A phenylalanine in the last strand of the target, a class I SAM-dependent methyltransferase from Bacteroidota, lay where a strand and a helix of a 69-residue minibinder came together on its surface. All structures and binding changes described here were computational predictions, not experimental observations.

Target sequence: MDFVIIDGNHRFEPTIRYFNKMKPNLHEYSVVVFDDIHWSKEMEQAWAAIKNDDSVTLTIDLFFIGLVFFRKEQKEKQHFIVQFK

Starting binder: NPVRETETTVVVPEDNEEAMRAGIEELLDQVEAFLLRNSGGDSEAVARQVARQLEIALGIMEYKLRRNQ

Computed backbone of the complex, before any changes:
Amino acid sequence: MDFVIIDGNHRFEPTIRYFNKMKPNLHEYSVVVFDDIHWSKEMEQAWAAIKNDDSVTLTIDLFFIGLVFFRKEQKEKQHFIVQFK
Amino acid sequence: NPVRETETTVVVPEDNEEAMRAGIEELLDQVEAFLLRNSGGDSEAVARQVARQLEIALGIMEYKLRRNQ
């Protein structure tokens, strides 16, 4: 799977469950997009857990959606974040 | 060994759609540059894949911004 979009379910447990179910089908060049990552405190907790997952090497938080990458050549995990003012 | 972790934040104004979009595009340009620096021998193919994915993501973002305004 090269590019996957996960529709927002707005709940921590289903979001993490879908992410974990999907990981075996991903490879290092896959991109996963999560919807509504700042919908609620519960969804922000889910997003934080995804960012901390050992397989994740790059995230892009565009506020309404989050992009997740799994590239293996990086020496460090990188997060890019948009903040609205 | 613990993975070293870095976070980069770009602040964009929410009251000016054009400035907001430009700031988001700047952030995505920084992501692309980061991936190119860290992709080894396949840098052109990586850049094309990232650009395509970022264009799709930007379209989704613009749709969501219109819905919330």

That residue, Phe80, touched binder Thr8, Leu27, Val31 and Phe34. The binder's strand paired through backbone hydrogen bonds with target Lys77, His79, Ile81, Gln83 and Lys85. Its first helix covered Phe80, and its second crossed a nonpolar target surface including Phe3, Leu62, Phe64 and Leu67. Each mutant was built on, and compared with, the best design so far, termed the baseline.

## Mutant 1: the start of the strand

The p.Arg4Leu mutant was predicted to match the baseline, and was not kept. Both residues made a backbone hydrogen bond with target Lys77, and leucine added packing against target Glu76. Strand pairing uses main-chain atoms, which probably explained why the charge could be spared.

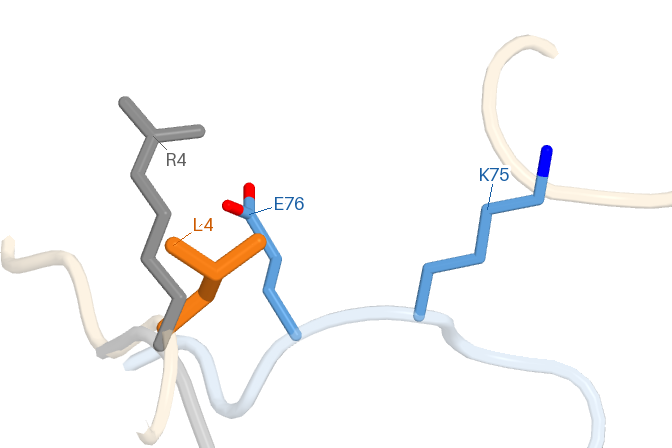
The p.Arg4Leu mutation near target Lys75 and Glu76, with the old side chain in gray, the new one in orange and target residues in blue. The close-ups each come from a single predicted structure, whose polar contacts are dashed; the text counts only contacts that most of the models share.

## Mutant 2: arginine at position 27

One would expect p.Leu27Arg to bind far more weakly than the baseline. In the first helix, Leu27 had rested on target Phe80 and Val82, whereas the mutant could not be placed reliably on the target. A long, charged side chain was presumably ill suited to that nonpolar patch.

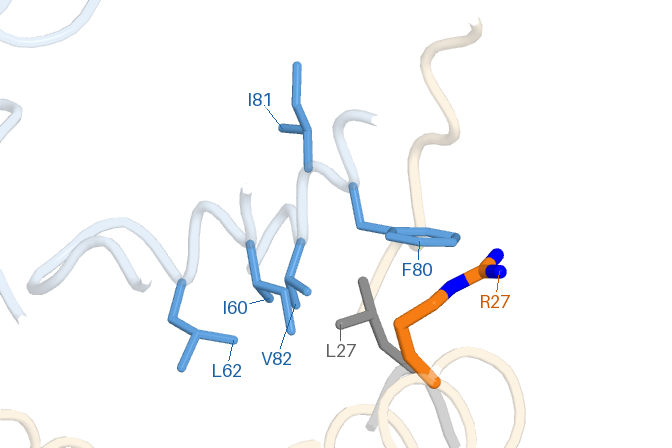
The p.Leu27Arg mutation with target Ile60, Leu62, Phe80, Ile81 and Val82.

## Mutant 3: the end of the first helix

The binding prediction for p.Asn38Asp was essentially no change. Asn38 had only grazed target Glu73 and Gln74. Aspartate, similar in size but charged, settled against Gln74, and binder Leu54 gained contact with target Phe69. Neither addition brought an evident benefit, and the baseline stood.

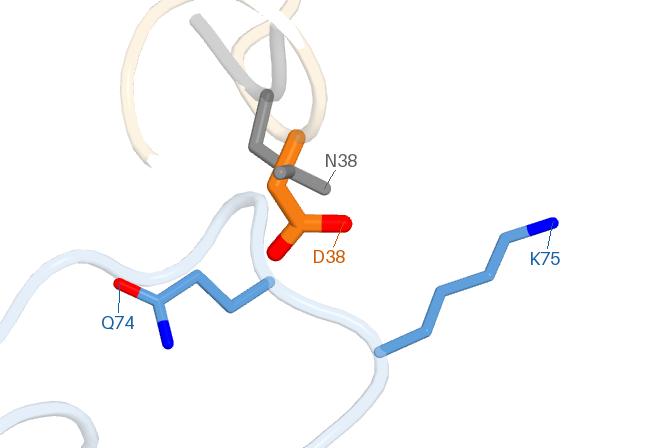
The p.Asn38Asp mutation beside target Gln74 and Lys75.

## Mutant 4: two acids in the second helix

The p.Gln53Asp + p.Leu54Glu mutant was computed to perform about as well as the baseline. Position 53 exchanged packing on target Phe3 and Val31 for packing on Phe69 and a salt bridge with Arg71. Position 54 lost its hold on target Ile60 and Leu67 and found no stable replacement. With other contacts also shifting, gains may have offset losses, and the pair was not adopted.

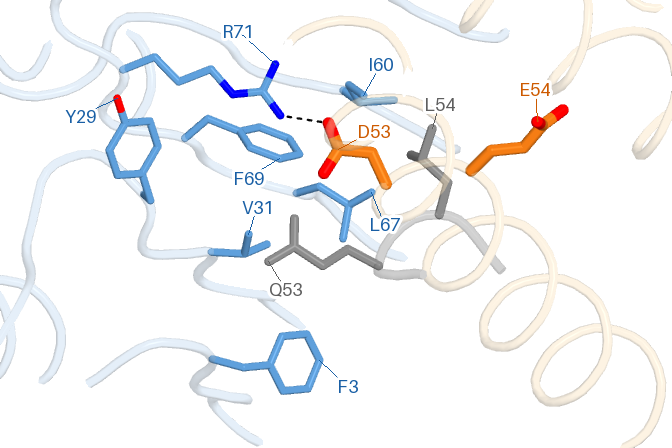
The p.Gln53Asp + p.Leu54Glu mutations with target residues including Phe3, Val31, Ile60, Leu67, Phe69 and Arg71.

## Mutant 5: glutamate at position 27

Much weaker binding was expected of p.Leu27Glu. Where leucine had covered target Phe80 and Val82, glutamate gave no dependable model of the complex. Since both charges fared badly here, the likely cause was the replacement of hydrophobic packing by a charged group, whatever its sign.

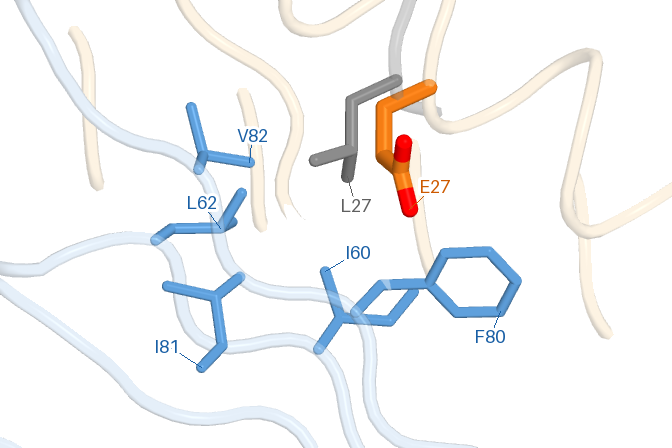
The p.Leu27Glu mutation with target Ile60, Leu62, Phe80, Ile81 and Val82.

## Mutant 6: positions 11 and 35

The binding prediction for p.Val11Ile + p.Leu35Lys was a loss. Val11, in the strand, had packed against target Lys85, while Leu35, in the first helix, had lightly touched target Leu58 and Gln74. The mutant's placement was uncertain, so its contacts offered no explanation. Lysine was the larger chemical change, but neither mutation was tested alone.

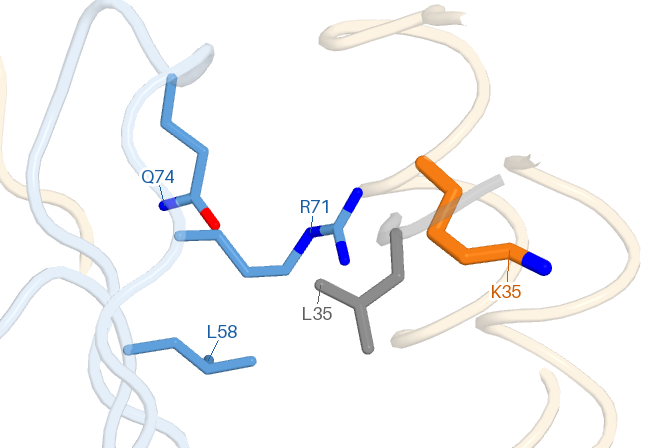
The p.Leu35Lys mutation, overlaid on the earlier design's pose, with target Leu58, Arg71 and Gln74.

## Mutant 7: leucine at position 6

In the model, p.Thr6Leu came out level with the baseline, which was retained. Leucine preserved the backbone hydrogen bonds to target Lys77 and His79 and added contact with Glu76. As at position 4, the pairing survived a new side chain, and extra nonpolar contact with that glutamate seemed to offer little.

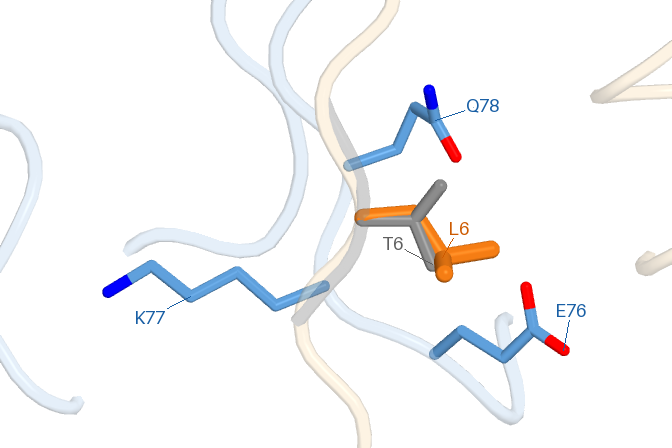
The p.Thr6Leu mutation alongside target Glu76, Lys77 and Gln78.

## Mutant 8: arginine at position 30

One would expect p.Gln30Arg to bind about as tightly as the baseline, and it was set aside. Both side chains merely brushed target Phe80. Arginine was thus tolerated one helical turn from binder Leu27, probably because position 30 lay at the rim of the patch, where a charge could stay in water.

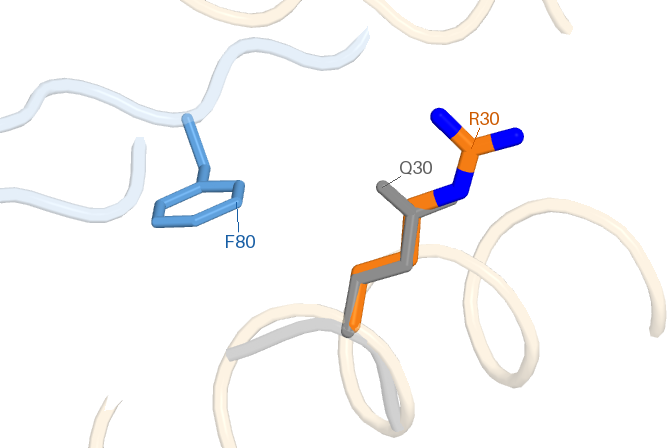
The p.Gln30Arg mutation near target Phe80.

## Mutant 9: tryptophan at position 20

The computed outcome for p.Met20Trp was no appreciable change. Methionine, in the first helix, had contacted target Phe84, and the larger tryptophan reached Phe64 as well. Further packing appeared elsewhere, although binder Glu14 stopped packing against target Lys85. A broader aromatic contact was evidently not enough, and methionine stayed.

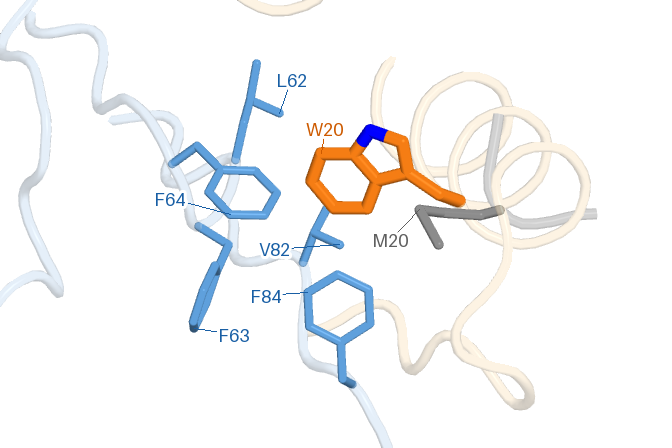
The p.Met20Trp mutation with target Leu62, Phe63, Phe64, Val82 and Phe84.

## Mutant 10: the end of the second helix

The p.Met61Val + p.Asn68Met mutant was predicted to outperform the baseline. Val61 kept the methionine's contacts with target Leu62, Phe64 and Phe84 and added Ile65. Asn68 had lacked a stable partner, whereas Met68 lay against target Phe64. The first helix gained contacts with target Leu58, Gln74 and Phe80, although its Met20 left Phe84.

A better nonpolar fit around Phe64 was a plausible reason, but the credit could not be assigned to either mutation. Both were carried forward in the new baseline.

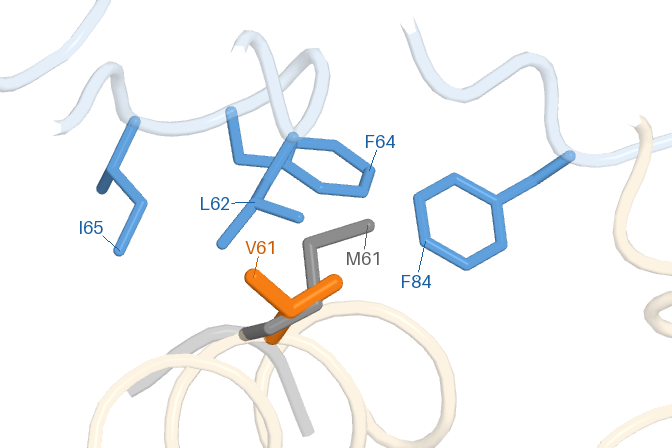
The p.Met61Val mutation with target Leu62, Phe64, Ile65 and Phe84.

## Mutant 11: positions 5 and 34

Compared with the new baseline, p.Glu5Leu + p.Phe34Lys was expected to bind far more weakly. Glu5, in the strand, had touched target Lys77 and hydrogen-bonded to His79. Phe34, in the first helix, had spanned target Leu58, Gln74, Glu76, Gln78 and Phe80. No trustworthy arrangement emerged for the mutant. Loss of the broad aromatic contact, the hydrogen bond or both could have been responsible.

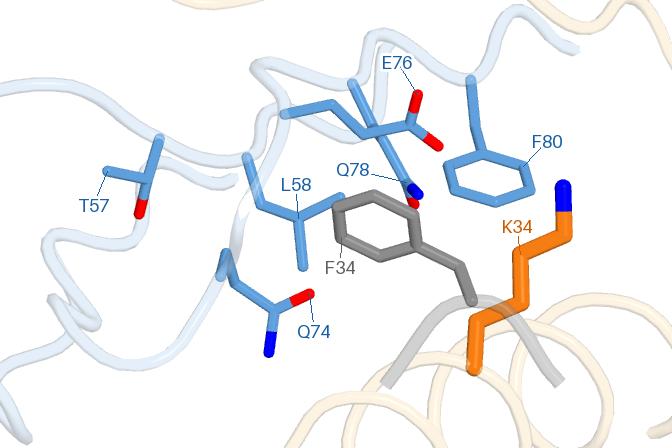
The p.Phe34Lys mutation with target Thr57, Leu58, Gln74, Glu76, Gln78 and Phe80.

## Mutant 12: two isoleucines in the strand

The prediction for p.Glu7Ile + p.Val10Ile was a loss of binding. Ile7 still packed against target His79 and Ile81 but could not replace the glutamate's salt bridge with Lys51. Ile10 retained the backbone bonds to target Ile81 and Gln83, while binder Thr6 lost a hydrogen bond to target Gln78. The missing salt bridge was a likely contributor, although added bulk at position 10 could not be excluded.

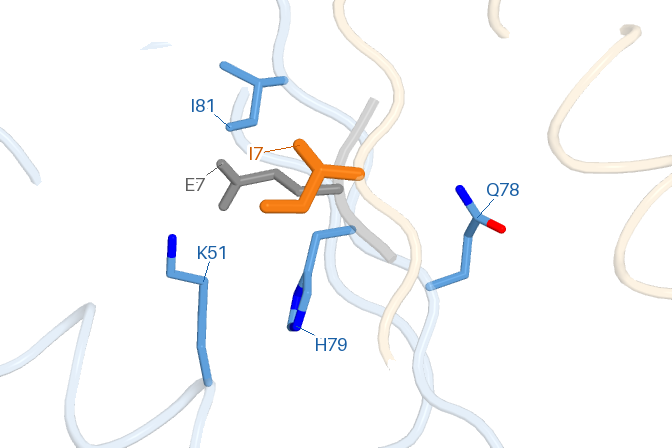
The p.Glu7Ile mutation with target Lys51, Gln78, His79 and Ile81.

## Mutant 13: position 30 revisited

On the updated baseline, p.Gln30Arg was again predicted to perform about equally, and was not kept. Gln30 now packed against target Phe80, while arginine only skimmed it. Elsewhere, packing was gained on target Ile81, Val82 and Phe84, and hydrogen bonds to Gln78 and Lys85 were lost. Close contact from position 30 appeared dispensable.

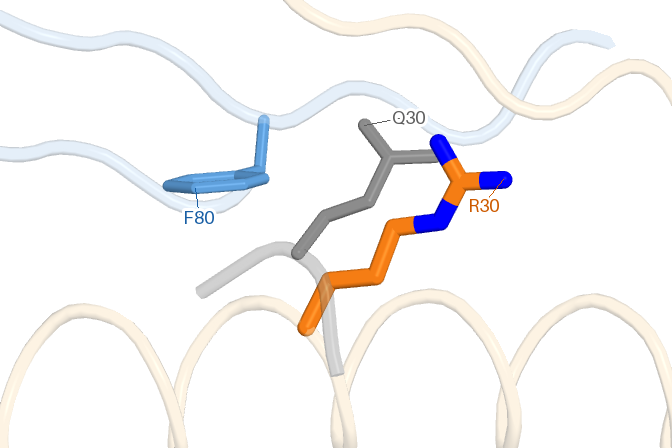
The p.Gln30Arg mutation beside target Phe80.

## Mutant 14: positions 13 and 65

One would expect p.Pro13Ala + p.Leu65Asp to bind roughly as tightly as the baseline, which remained in place. At the strand's end, proline and alanine alike scarcely reached target Lys85. In the second helix, aspartate gave up the leucine's packing on target Phe64 and Phe84, and contacts with target Ile60, Arg71 and Phe80 were lost elsewhere. The contacts did not explain why these losses cost so little.

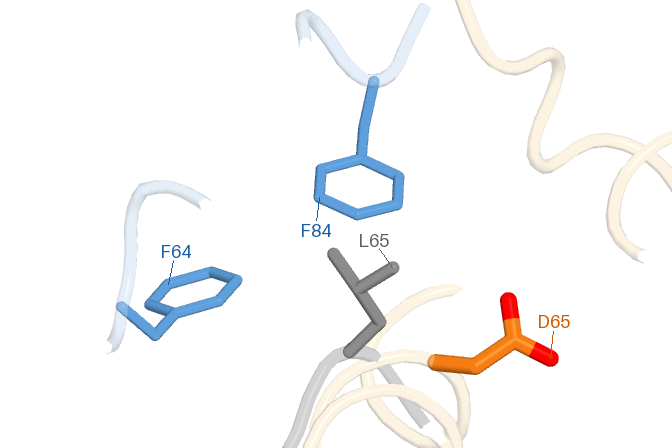
The p.Leu65Asp mutation with target Phe64 and Phe84.

## Mutant 15: tyrosine at position 54

The modelled result for p.Leu54Tyr was no real change, and leucine was retained. It had touched target Ile60 and Leu62, whereas tyrosine had no consistent partner. Nearby, binder Gln53 and Ile56 gained contacts with target Phe69 and Phe3, respectively. Together with the earlier glutamate, this suggested that shifts along the helix could compensate for losing the leucine's packing.

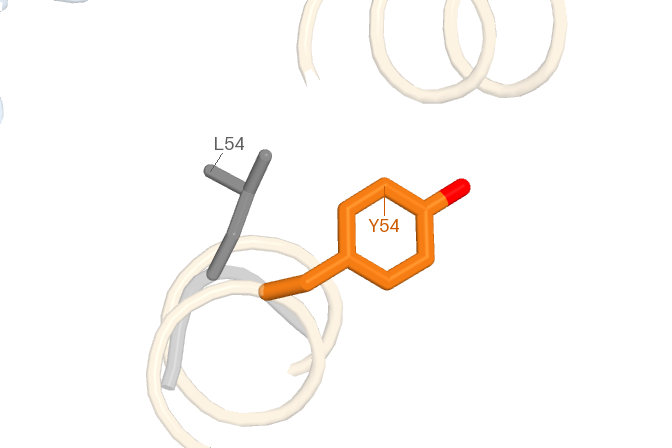
The p.Leu54Tyr mutation, with the old binder overlaid on the new pose and no target residue close enough to be drawn.

## Mutant 16: alanine at position 53

The p.Gln53Ala mutant was predicted to outperform the baseline by a wide margin, and replaced it. Glutamine had made only glancing contact with target Val31 and Phe69, and alanine was similarly marginal against Leu67 and Phe69. Elsewhere, binder Val10, Ile24 and Val31 gained packing on target Phe80, Phe84 and Leu58, respectively, while binder Phe34 left Gln74 and Phe80.

The alanine's own contacts did not account for the gain. A small, helix-favoring residue may have let the helices settle differently. Aspartate had brought no such benefit, but it was charged and accompanied by another mutation.

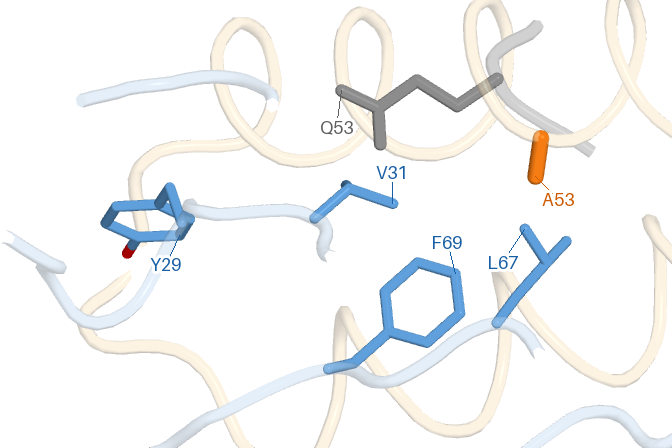
The p.Gln53Ala mutation with target Tyr29, Val31, Leu67 and Phe69.

## The resulting design and the target's preferences

The best design carried p.Gln53Ala + p.Met61Val + p.Asn68Met. It was predicted to bind far better than the starting binder, with a confidently modelled interface.

Final binder: NPVRETETTVVVPEDNEEAMRAGIEELLDQVEAFLLRNSGGDSEAVARQVARALEIALGIVEYKLRRMQ

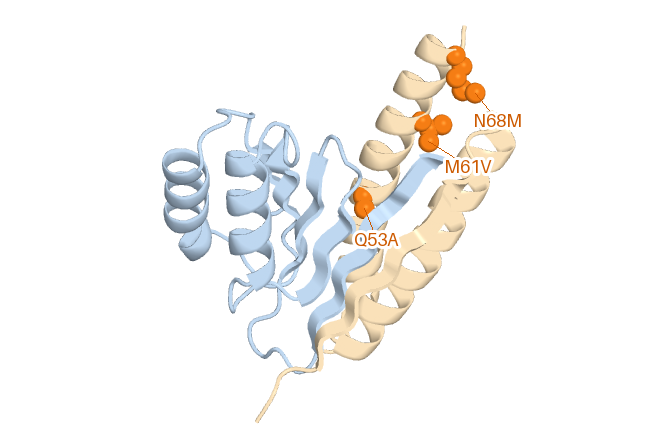
The whole final complex, with the target in pale blue, the binder in pale orange and side chains that differ from the start as orange spheres.

The predictions favored a binder strand, spanning positions 4 to 12, paired with the target from Lys77 to Lys85. Positions 4 and 6 accepted leucine without benefit. Glu5 near target His79 and Glu7 opposite target Lys51 appeared worth keeping, although each was changed only in a double mutant.

In the first helix, the predictions favored a nonpolar face over target Phe80, Ile60 and Leu58, supplied by Leu27, Val31 and the aromatic Phe34. Charge at position 27 was the clearest thing to avoid. Lysine at 34 or 35 was suspect, whereas position 30 tolerated arginine.

In the second helix, they favored a small alanine at 53, together with the nonpolar pair Val61 and Met68. None of these was a prominent contact in the final complex, where binder Ile56 and Ile60 covered the surface around target Ile65. Added contact alone often left predicted binding unchanged, and the favored side chains seemed instead to be those that helped the strand and both helices fit the target together.